Client: The target is a bacterial addiction module antidote protein of the HigA family: MPMKNSPHPGGFVLRQCIQPLGLTITDAAAALGVTRTTLSELVNEKRGVSPEMAVRLSKVFGGSAETWLVQQAHYDLAQVQADRIKLKRLVLTERQGD

The starting antibody Fv, numbered sequentially along each chain, is: VH: QVQLQESGPGLVKPSETLSLTCTVSGGSITSKGYYWGWIRQPPGKGLEWIGSIIGGKFTEYNPSLKSRVTISVDTSKNQFSLKMNSMTAADTAVYYCARGTRFQDGGQFNPFNQNFDYWGQGTLVTVSS VL: QSALTQPPSVSGAPGQRVAISCTGSSAIIGFGIQIHWYQQLPRTAPKLLIYGSSNRPSGVPDRFSGSQSGTSASLVITGLQPEDEADYFCQSWDFFPETAVFGTGTKVTVL

A model of the two together, with the target as the first chain:
Amino acid sequence: MPMKNSPHPGGFVLRQCIQPLGLTITDAAAALGVTRTTLSELVNEKRGVSPEMAVRLSKVFGGSAETWLVQQAHYDLAQVQADRIKLKRLVLTERQGD
Amino acid sequence: QVQLQESGPGLVKPSETLSLTCTVSGGSITSKGYYWGWIRQPPGKGLEWIGSIIGGKFTEYNPSLKSRVTISVDTSKNQFSLKMNSMTAADTAVYYCARGTRFQDGGQFNPFNQNFDYWGQGTLVTVSS
Amino acid sequence: QSALTQPPSVSGAPGQRVAISCTGSSAIIGFGIQIHWYQQLPRTAPKLLIYGSSNRPSGVPDRFSGSQSGTSASLVITGLQPEDEADYFCQSWDFFPETAVFGTGTKVTVL
């Protein structure tokens, strides 16, 4: 199981936006202008934060759309097992003039 | 004016459970958008967040401590509490309770910024045989 | 756990300017994530000094100021006074893992 050092943005929306403000999923979805199903899939971590969703989250809950997208990118990168990707840096030989 | 006061024993034996209570006055622990947290400071060292409870319901814990920490509330007494199992000498510290907030100037919420705007005076907990 | 790094100490004479840096990764400091500062006088609890990178709570003198650029934040004290001798901590939110993170702390000494 991979280390859990980057939370999924959907779980973050639930824990840090919806729950602290005492909202239901239905009320939060209405505020975001999305269906209850769309928000439910996000908070259950079945869907990521798209650029459009990032704008909606920013307008409704705060933070910048960029911050929401960076959180998604950090999560996605954390799912990659970098140690299993074995590649060599291209050797760029700077040749001093003879 | 929100005020916080820690209470509990100052001495705990190794392997036993620490139990501390924070009493809040001048505000409700169920106020929306606020966190009620525990932070500790070993003598002469820095600050470590232990965990918080949100709106009397939802808890967040420092992952390094999560396996042995429980934060709970008693809304009828406007109190929240810390229990920390399996205490060792490394857990000797001043323990603070604090109110966390994500509200900024003008009452604007920002989920990416959390600060602690009111602190208790702290209680020293020594873990010793 | 990611750290916020501060110099261990800074010093200045009364009336001088001192600056305290707070440096961390982009997951902690960058991209609209703001830094808060706390003052801890000897044998007292920490007190919120600066929030949201640059805002002063009521009652904090304007000789204290904060700023943030990239992955670095700074607390500046101008007109240094003897009562400013304290430990200063920065703080933010870490996404790896999801925790409140405090800086390593800086002792300010007034000469």
């Amino acid at each position: 199981m991979p280390m859990k050092n980057s939370p999924h943005p959907g779980g973050f929306v639930l824990r840090q936006c919806i729950q602290p403000l005492g909202l239901t999923i239905t009320d939060a979805a209405a505020a975001l202008g999305v269906t209850r199903t769309t928000l439910s899939e996000l908070v259950n971590e079945k869907r990521g934060v798209s650029p459009e969703m990032a704008v909606r989250l920013s307008k409704v809950f705060g933070g910048s759309a960029e911050t929401w997208l960076v959180q998604q990118a950090h999560y996605d990168l954390a799912q990659v097992q970098a140690d299993r990707i074995k590649l060599k840096r291209l050797v760029l030989t700077e040749r001093q003039g003879d | 004016q929100v005020q916080l006061q820690e209470s509990g024993p100052g001495l705990v034996k190794p392997s036993e459970t620490l139990s501390l209570t924070c009493t809040v006055s001048g505000g409700s622990i169920t106020s929306k958008g606020y966190y009620w947290g525990w932070i500790r400071q070993p003598p002469g060292k820095g600050l470590e967040w232990i965990g918080s409870i949100i709106g009397g319901k939802f808890t967040e814990y420092n992952p390094s401590l999560k396996s042995r920490v429980t934060i709970s509330v008693d809304t009828s007494k406007n109190q929240f509490s810390l229990k920390m199992n399996s205490m060792t000498a490394a857990d000797t510290a001043v323990y603070y309770c604090a109110r966390g907030t994500r509200f900024q100037d003008g009452g604007q919420f920002n989920p990416f910024n959390q600060n602690f705007d009111y602190w208790g005076q702290g209680t020293l907990v020594t873990v010793s045989s | 756990q990611s750290a916020l790094t501060q110099p261990p100490s800074v010093s200045g004479a009364p009336g001088q300017r001192v600056a305290i840096s707070c440096t961390g990764s982009s997951a902690i400091i960058g991209f609209g994530i703001q830094i808060h500062w706390y003052q801890q006088l000897p044998r007292t609890a920490p007190k919120l000094l600066i929030y949201g990178s640059s805002n002063r709570p009521s009652g904090v003198p304007d000789r204290f100021s904060g700023s943030q650029s990239g992955t670095s934040a700074s607390l500046v004290i101008t007109g240094l006074q003897p009562e400013d001798e304290a430990d200063y901590f920065c703080q933010s939110w870490d996404f790896f893992p999801e925790t409140a993170v405090f800086g390593t702390g800086t002792k300010v000494t007034v000469l």

Consultant: Everything I say about structures and binding comes from computational prediction, not measurement.

Client: What does VH Gly33Ser/VL Phe96Tyr do? The glycine makes a backbone hydrogen bond with target Pro20, and the phenylalanine touches target Asn5, Ser6 and His74.

Consultant: The mutant ranks worse, so the starting design remains our reference. VL Tyr96 hydrogen-bonds to the target's Met3 backbone, but VH Ser33 has no stable contact. Losing the Pro20 bond may outweigh the gain.

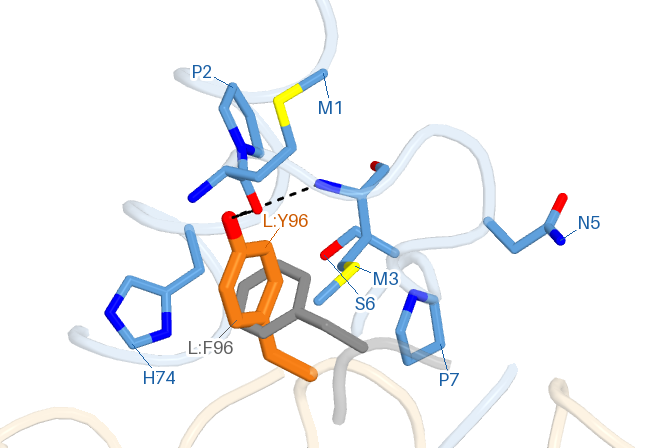
VL Phe96Tyr near target Met3, Ser6 and His74, with the old side chain gray, the new one orange and the target blue. In every panel, a dashed line is a polar contact in that particular model; the text follows the consensus of the predictions, so the two can differ.

Client: And VH Pro111Lys/VL Phe96Gln? That CDR-H3 proline nestles among target Phe12, Cys17, Gly62 and Trp68.

Consultant: This also ranks worse. VH Lys111 hydrogen-bonds to target Gln16 and Phe61, and VL Gln96 to Ser6, but VL Glu98 loses its salt bridge with target Arg15. A long, charged side chain probably suits this largely nonpolar pocket poorly.

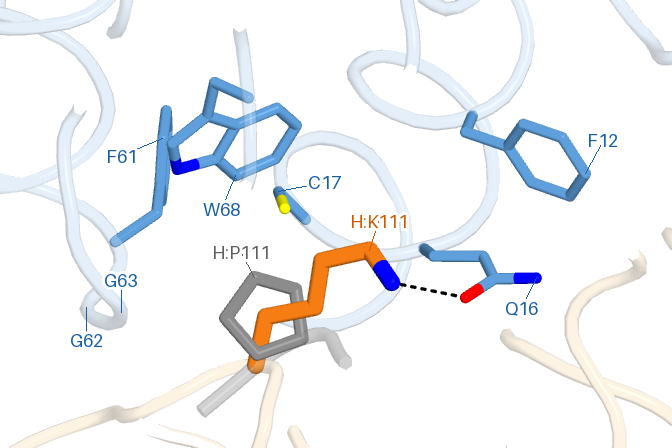
VH Pro111Lys among target Phe12, Gln16, Cys17 and Trp68.

Client: What about VH Arg102Leu/VL Phe96Leu? The arginine hydrogen-bonds to target Gln16, and the phenylalanine lies along the N-terminal loop.

Consultant: The ranking is about level, and the reference stays. VH Leu102 meets target Pro20, while VL Leu96 covers Asn5, Ser6 and Pro7. New packing may offset the Gln16 bonds lost from both VH Arg102 and VH Glu60.

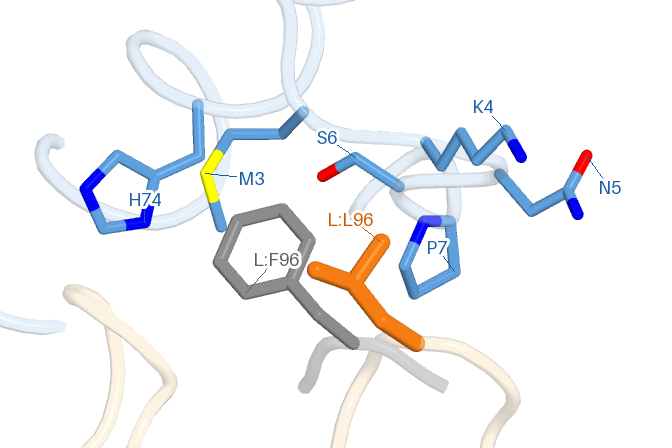
VL Phe96Leu beside target Asn5, Ser6 and Pro7.

Client: Take VH Phe109Tyr/VL Phe96Val. VH Phe109 rests against target Cys17 and Leu21.

Consultant: It ranks better and becomes the reference. VH Tyr109 keeps Leu21 and hydrogen-bonds to the target's Gln16 backbone, plausibly through its hydroxyl. VL Val96 touches Ser6, and VL Ile28 gains target Val70 and His74. Either mutation could be responsible.

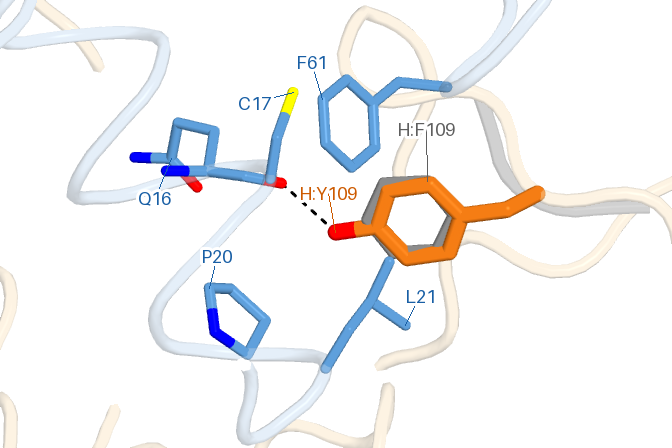
VH Phe109Tyr near target Gln16, Cys17 and Leu21.

Client: Suppose we make VH Tyr109Phe/VL Phe31Pro, removing that hydroxyl. VL Phe31 touches target Val70, and its backbone bonds to Thr67.

Consultant: That ranks far worse. The Thr67 bond survives, but VH Phe109 lacks the Gln16 bond, VL Pro31 misses Val70, and VL Ile28 loses its contacts. The hydroxyl may matter, though proline could also disturb CDR-L1.

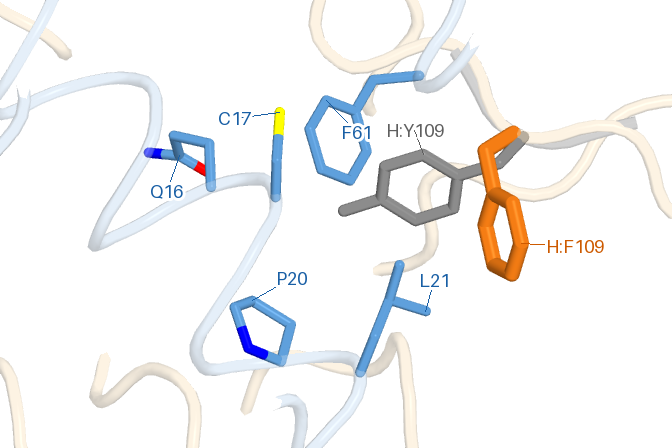
VH Tyr109Phe near target Gln16 and Leu21.

Client: How about VH Phe112Leu/VL Phe95Gly? Both rings touch target Phe12; the first also meets Gly63, Thr67 and Trp68, the second Gln71.

Consultant: The result is far worse than the reference. VH Leu112 retains only Phe12, and VL Gly95 just grazes target Pro7. Shrinking both probably leaves this hydrophobic patch underfilled.

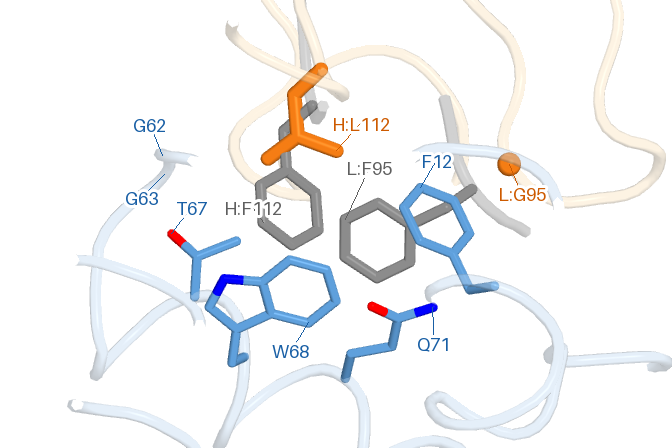
VH Phe112Leu/VL Phe95Gly around target Phe12, Trp68 and Gln71.

Client: And VH Phe58Tyr/VL Ser53Gly? The phenylalanine leans on target Gln19, while the serine has no lasting contact.

Consultant: The ranking hardly moves, so we keep the reference. VH Tyr58 still meets Gln19, and VL Gly53 stays clear of the target. The added hydroxyl apparently finds no partner.

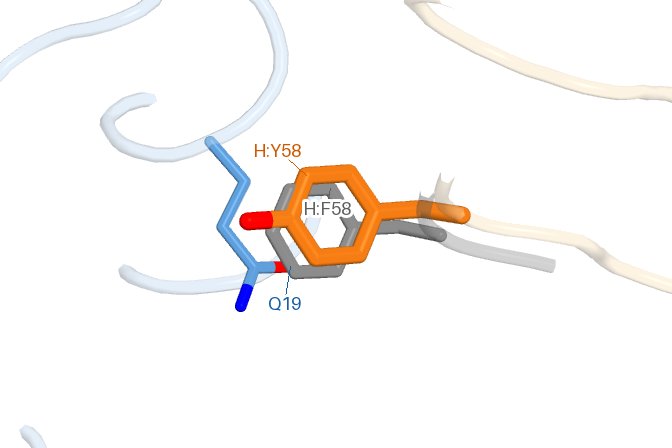
VH Phe58Tyr beside target Gln19.

Client: What happens with VH Ile54Val/VL Phe95Val? The isoleucine touches target Pro20, and the phenylalanine Phe12 and Gln71.

Consultant: This mutant ranks better, and both mutations carry forward into the reference. The valines preserve those contacts, and VL Val95 adds target Pro7. A compact, branched side chain may fit there more neatly, although the two effects cannot be separated.

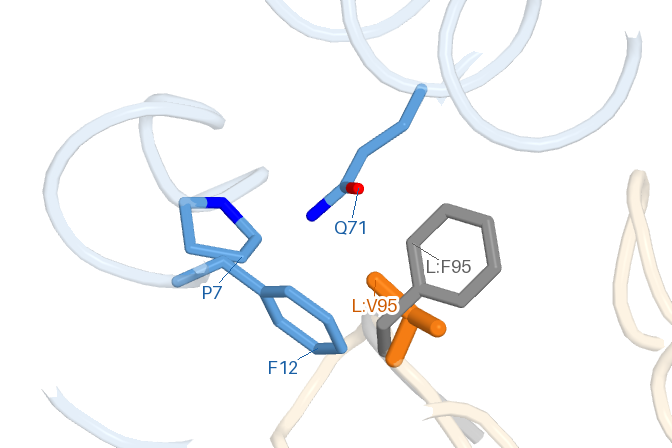
VL Phe95Val among target Pro7, Phe12 and Gln71.

Client: Consider VH Tyr109Asp/VL Glu98Thr. The tyrosine holds target Gln16 and Leu21. The glutamate pairs with Arg15, hydrogen-bonds to Gln16 and touches Pro7 and Phe12.

Consultant: It ranks far worse, and the binder shifts position. VH Asp109 only brushes target Phe61 and Gly62. VL Thr98 keeps Phe12 and bonds to Gln71, leaving Arg15 to VH Glu60. Putting a charge near Leu21 while removing the original salt bridge probably unsettles the interface.

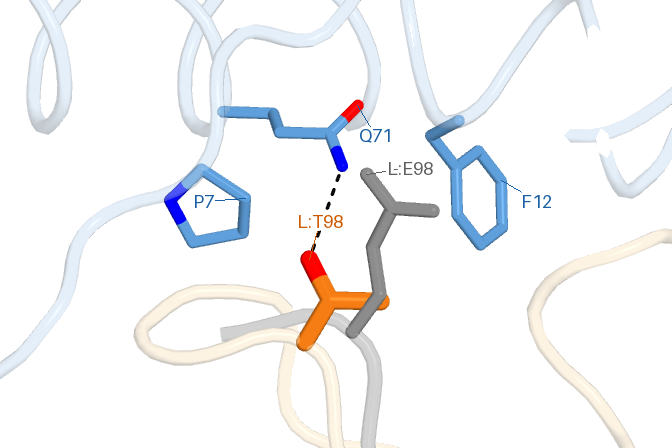
VL Glu98Thr near target Pro7, Phe12 and Gln71, with the old binder overlaid on the new pose.

Client: What of VH Phe58Ile/VL Phe31Gln? These rings' residues contact target Gln19 and, through the backbone, Thr67, respectively.

Consultant: There is little change in rank, and neither is kept. VH Ile58 maintains Gln19, while VL Gln31 skims Thr67 and Val70. Neither ring seems essential.

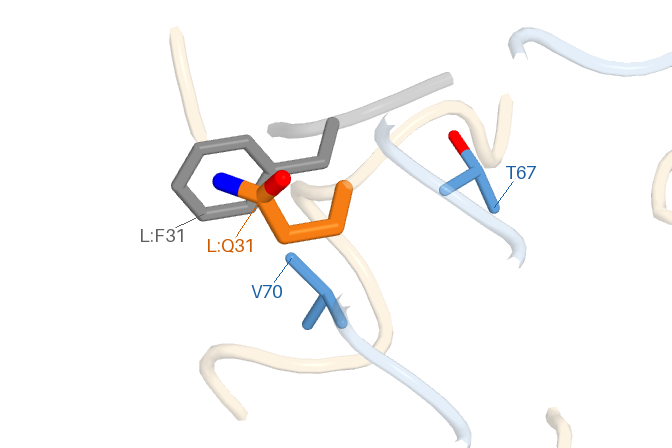
VL Phe31Gln beside target Thr67 and Val70.

Client: And VH Phe58Tyr/VL Val96Ile? The phenylalanine sits against target Gln19, and the valine now touches Met3 and Ser6.

Consultant: Again it roughly ties, leaving the reference unchanged. VH Tyr58 keeps Gln19 and VL Ile96 adds target Pro7, but that extra contact seems to contribute little.

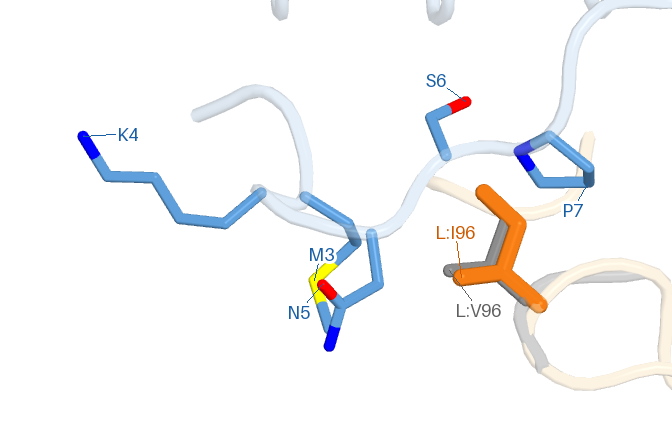
VL Val96Ile along target Met3, Ser6 and Pro7.

Client: How does VH Pro111Tyr/VL Gly32Asn fare? The proline now touches target Gln16, Cys17, Gly62 and Trp68; the glycine is in faint contact with Thr67.

Consultant: It ranks far worse. VH Tyr111 occupies the pocket and VL Asn32 hydrogen-bonds to Thr67, yet VH Phe112 loses target Phe12 and Thr67. As with lysine, a larger residue may displace its neighbor or remove the loop shape proline provides.

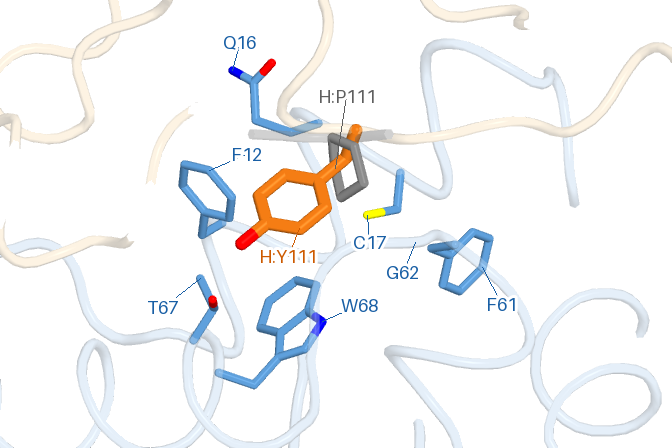
VH Pro111Tyr among target Phe12, Cys17, Gly62 and Trp68.

Client: What about VH Asn110Tyr/Phe112Met? The asparagine grazes target Phe61 and Gly63, and the phenylalanine spans Phe12, Gly63, Thr67 and Trp68.

Consultant: Far worse is the prediction. VH Tyr110 finds no stable contact, and VH Met112 touches only target Phe12 and Gln16. Like leucine, methionine seems unable to cover what the ring does.

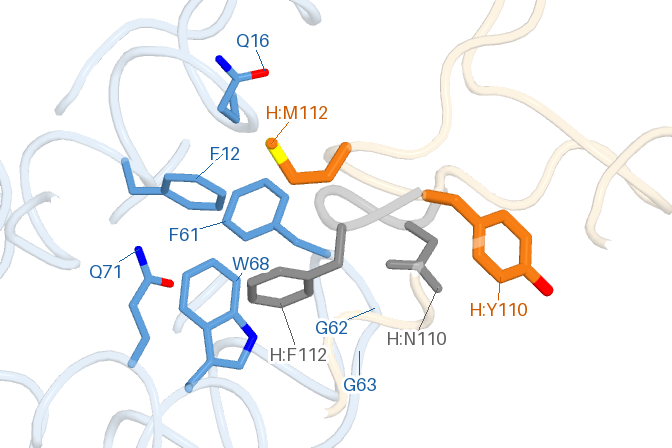
VH Asn110Tyr/Phe112Met near target Phe12, Phe61 and Trp68.

Client: Take VH Arg102Asn/Tyr109Ile. Both original residues hydrogen-bond to target Gln16, and the tyrosine also touches Leu21.

Consultant: The mutant ranks far worse. VH Asn102 bonds to the Gln16 backbone and VH Ile109 meets target Cys17, Leu21 and Phe61, but the Gln16 bonds from VH Tyr109 and VL Glu98 disappear. Hydrophobic contact alone apparently cannot replace the tyrosine, though the asparagine may share the blame.

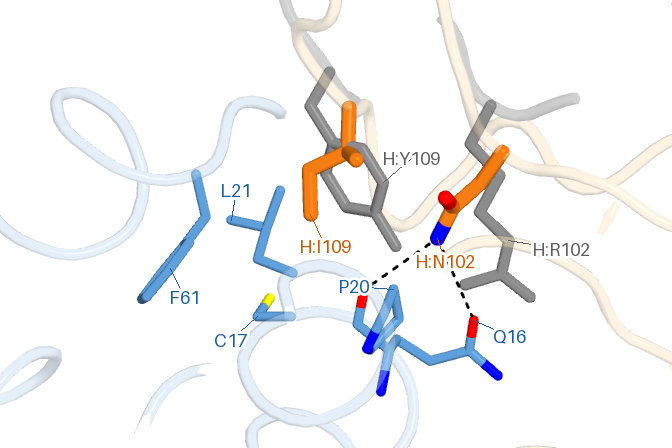
VH Arg102Asn/Tyr109Ile near target Gln16, Cys17 and Leu21.

Client: And VH Tyr109Phe/Asn110Phe, where the tyrosine holds target Gln16 and Leu21 and the asparagine skims Phe61 and Gly63?

Consultant: It ranks far worse, with an altered pose. VH Phe109 touches target Cys17, Pro20 and Leu21 without bonding to Gln16, and VH Phe110 has no steady partner. CDR-H1 loses its bonds to Pro20 and Gln16. The missing hydroxyl, the added bulk or both may be at fault.

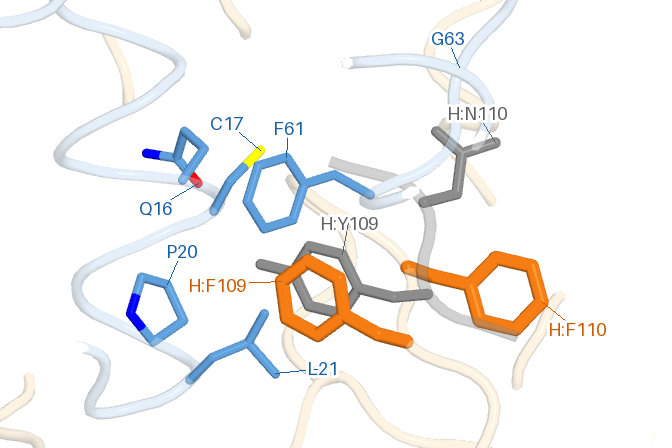
VH Tyr109Phe/Asn110Phe near target Gln16, Leu21 and Phe61.

Client: Which design comes out best overall?

Consultant: The one carrying VH Ile54Val/Phe109Tyr and VL Phe95Val/Phe96Val. It ranks far better than the start, with a confidently predicted interface: VH: QVQLQESGPGLVKPSETLSLTCTVSGGSITSKGYYWGWIRQPPGKGLEWIGSIVGGKFTEYNPSLKSRVTISVDTSKNQFSLKMNSMTAADTAVYYCARGTRFQDGGQYNPFNQNFDYWGQGTLVTVSS VL: QSALTQPPSVSGAPGQRVAISCTGSSAIIGFGIQIHWYQQLPRTAPKLLIYGSSNRPSGVPDRFSGSQSGTSASLVITGLQPEDEADYFCQSWDVVPETAVFGTGTKVTVL

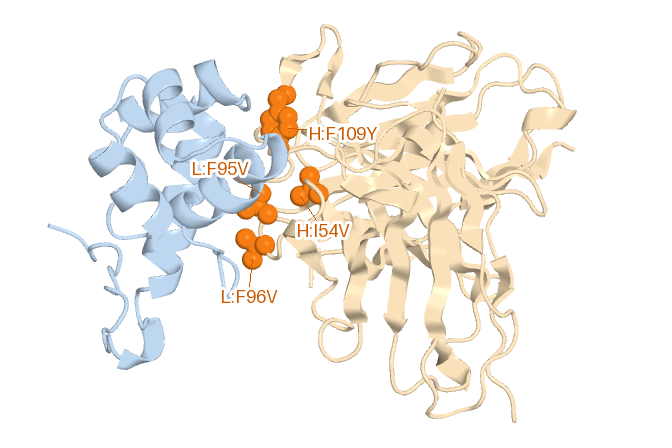
The final complex, with the target pale blue, the binder pale orange and the changed side chains as orange spheres.

Client: So what does this target want from a binder?

Consultant: The predictions favor compact VH Pro111 and aromatic VH Phe112 against the target's Phe12, Cys17 and Trp68 patch. They favor VH Tyr109, which combines Leu21 packing with a bond to the Gln16 backbone. VH Tyr35, Glu60 and Arg102 also hydrogen-bond to Gln16, acidic VL Glu98 pairs with Arg15, and VH Gly33 bonds to Pro20. Small hydrophobic side chains suit VH 54, VL 95 and VL 96, while VH 58 is tolerant.

They disfavor replacing VH Tyr109 or Phe112, enlarging VH Asn110 or Pro111, and stripping VL 95 to glycine. Because every mutant pairs two mutations, these preferences remain inferences.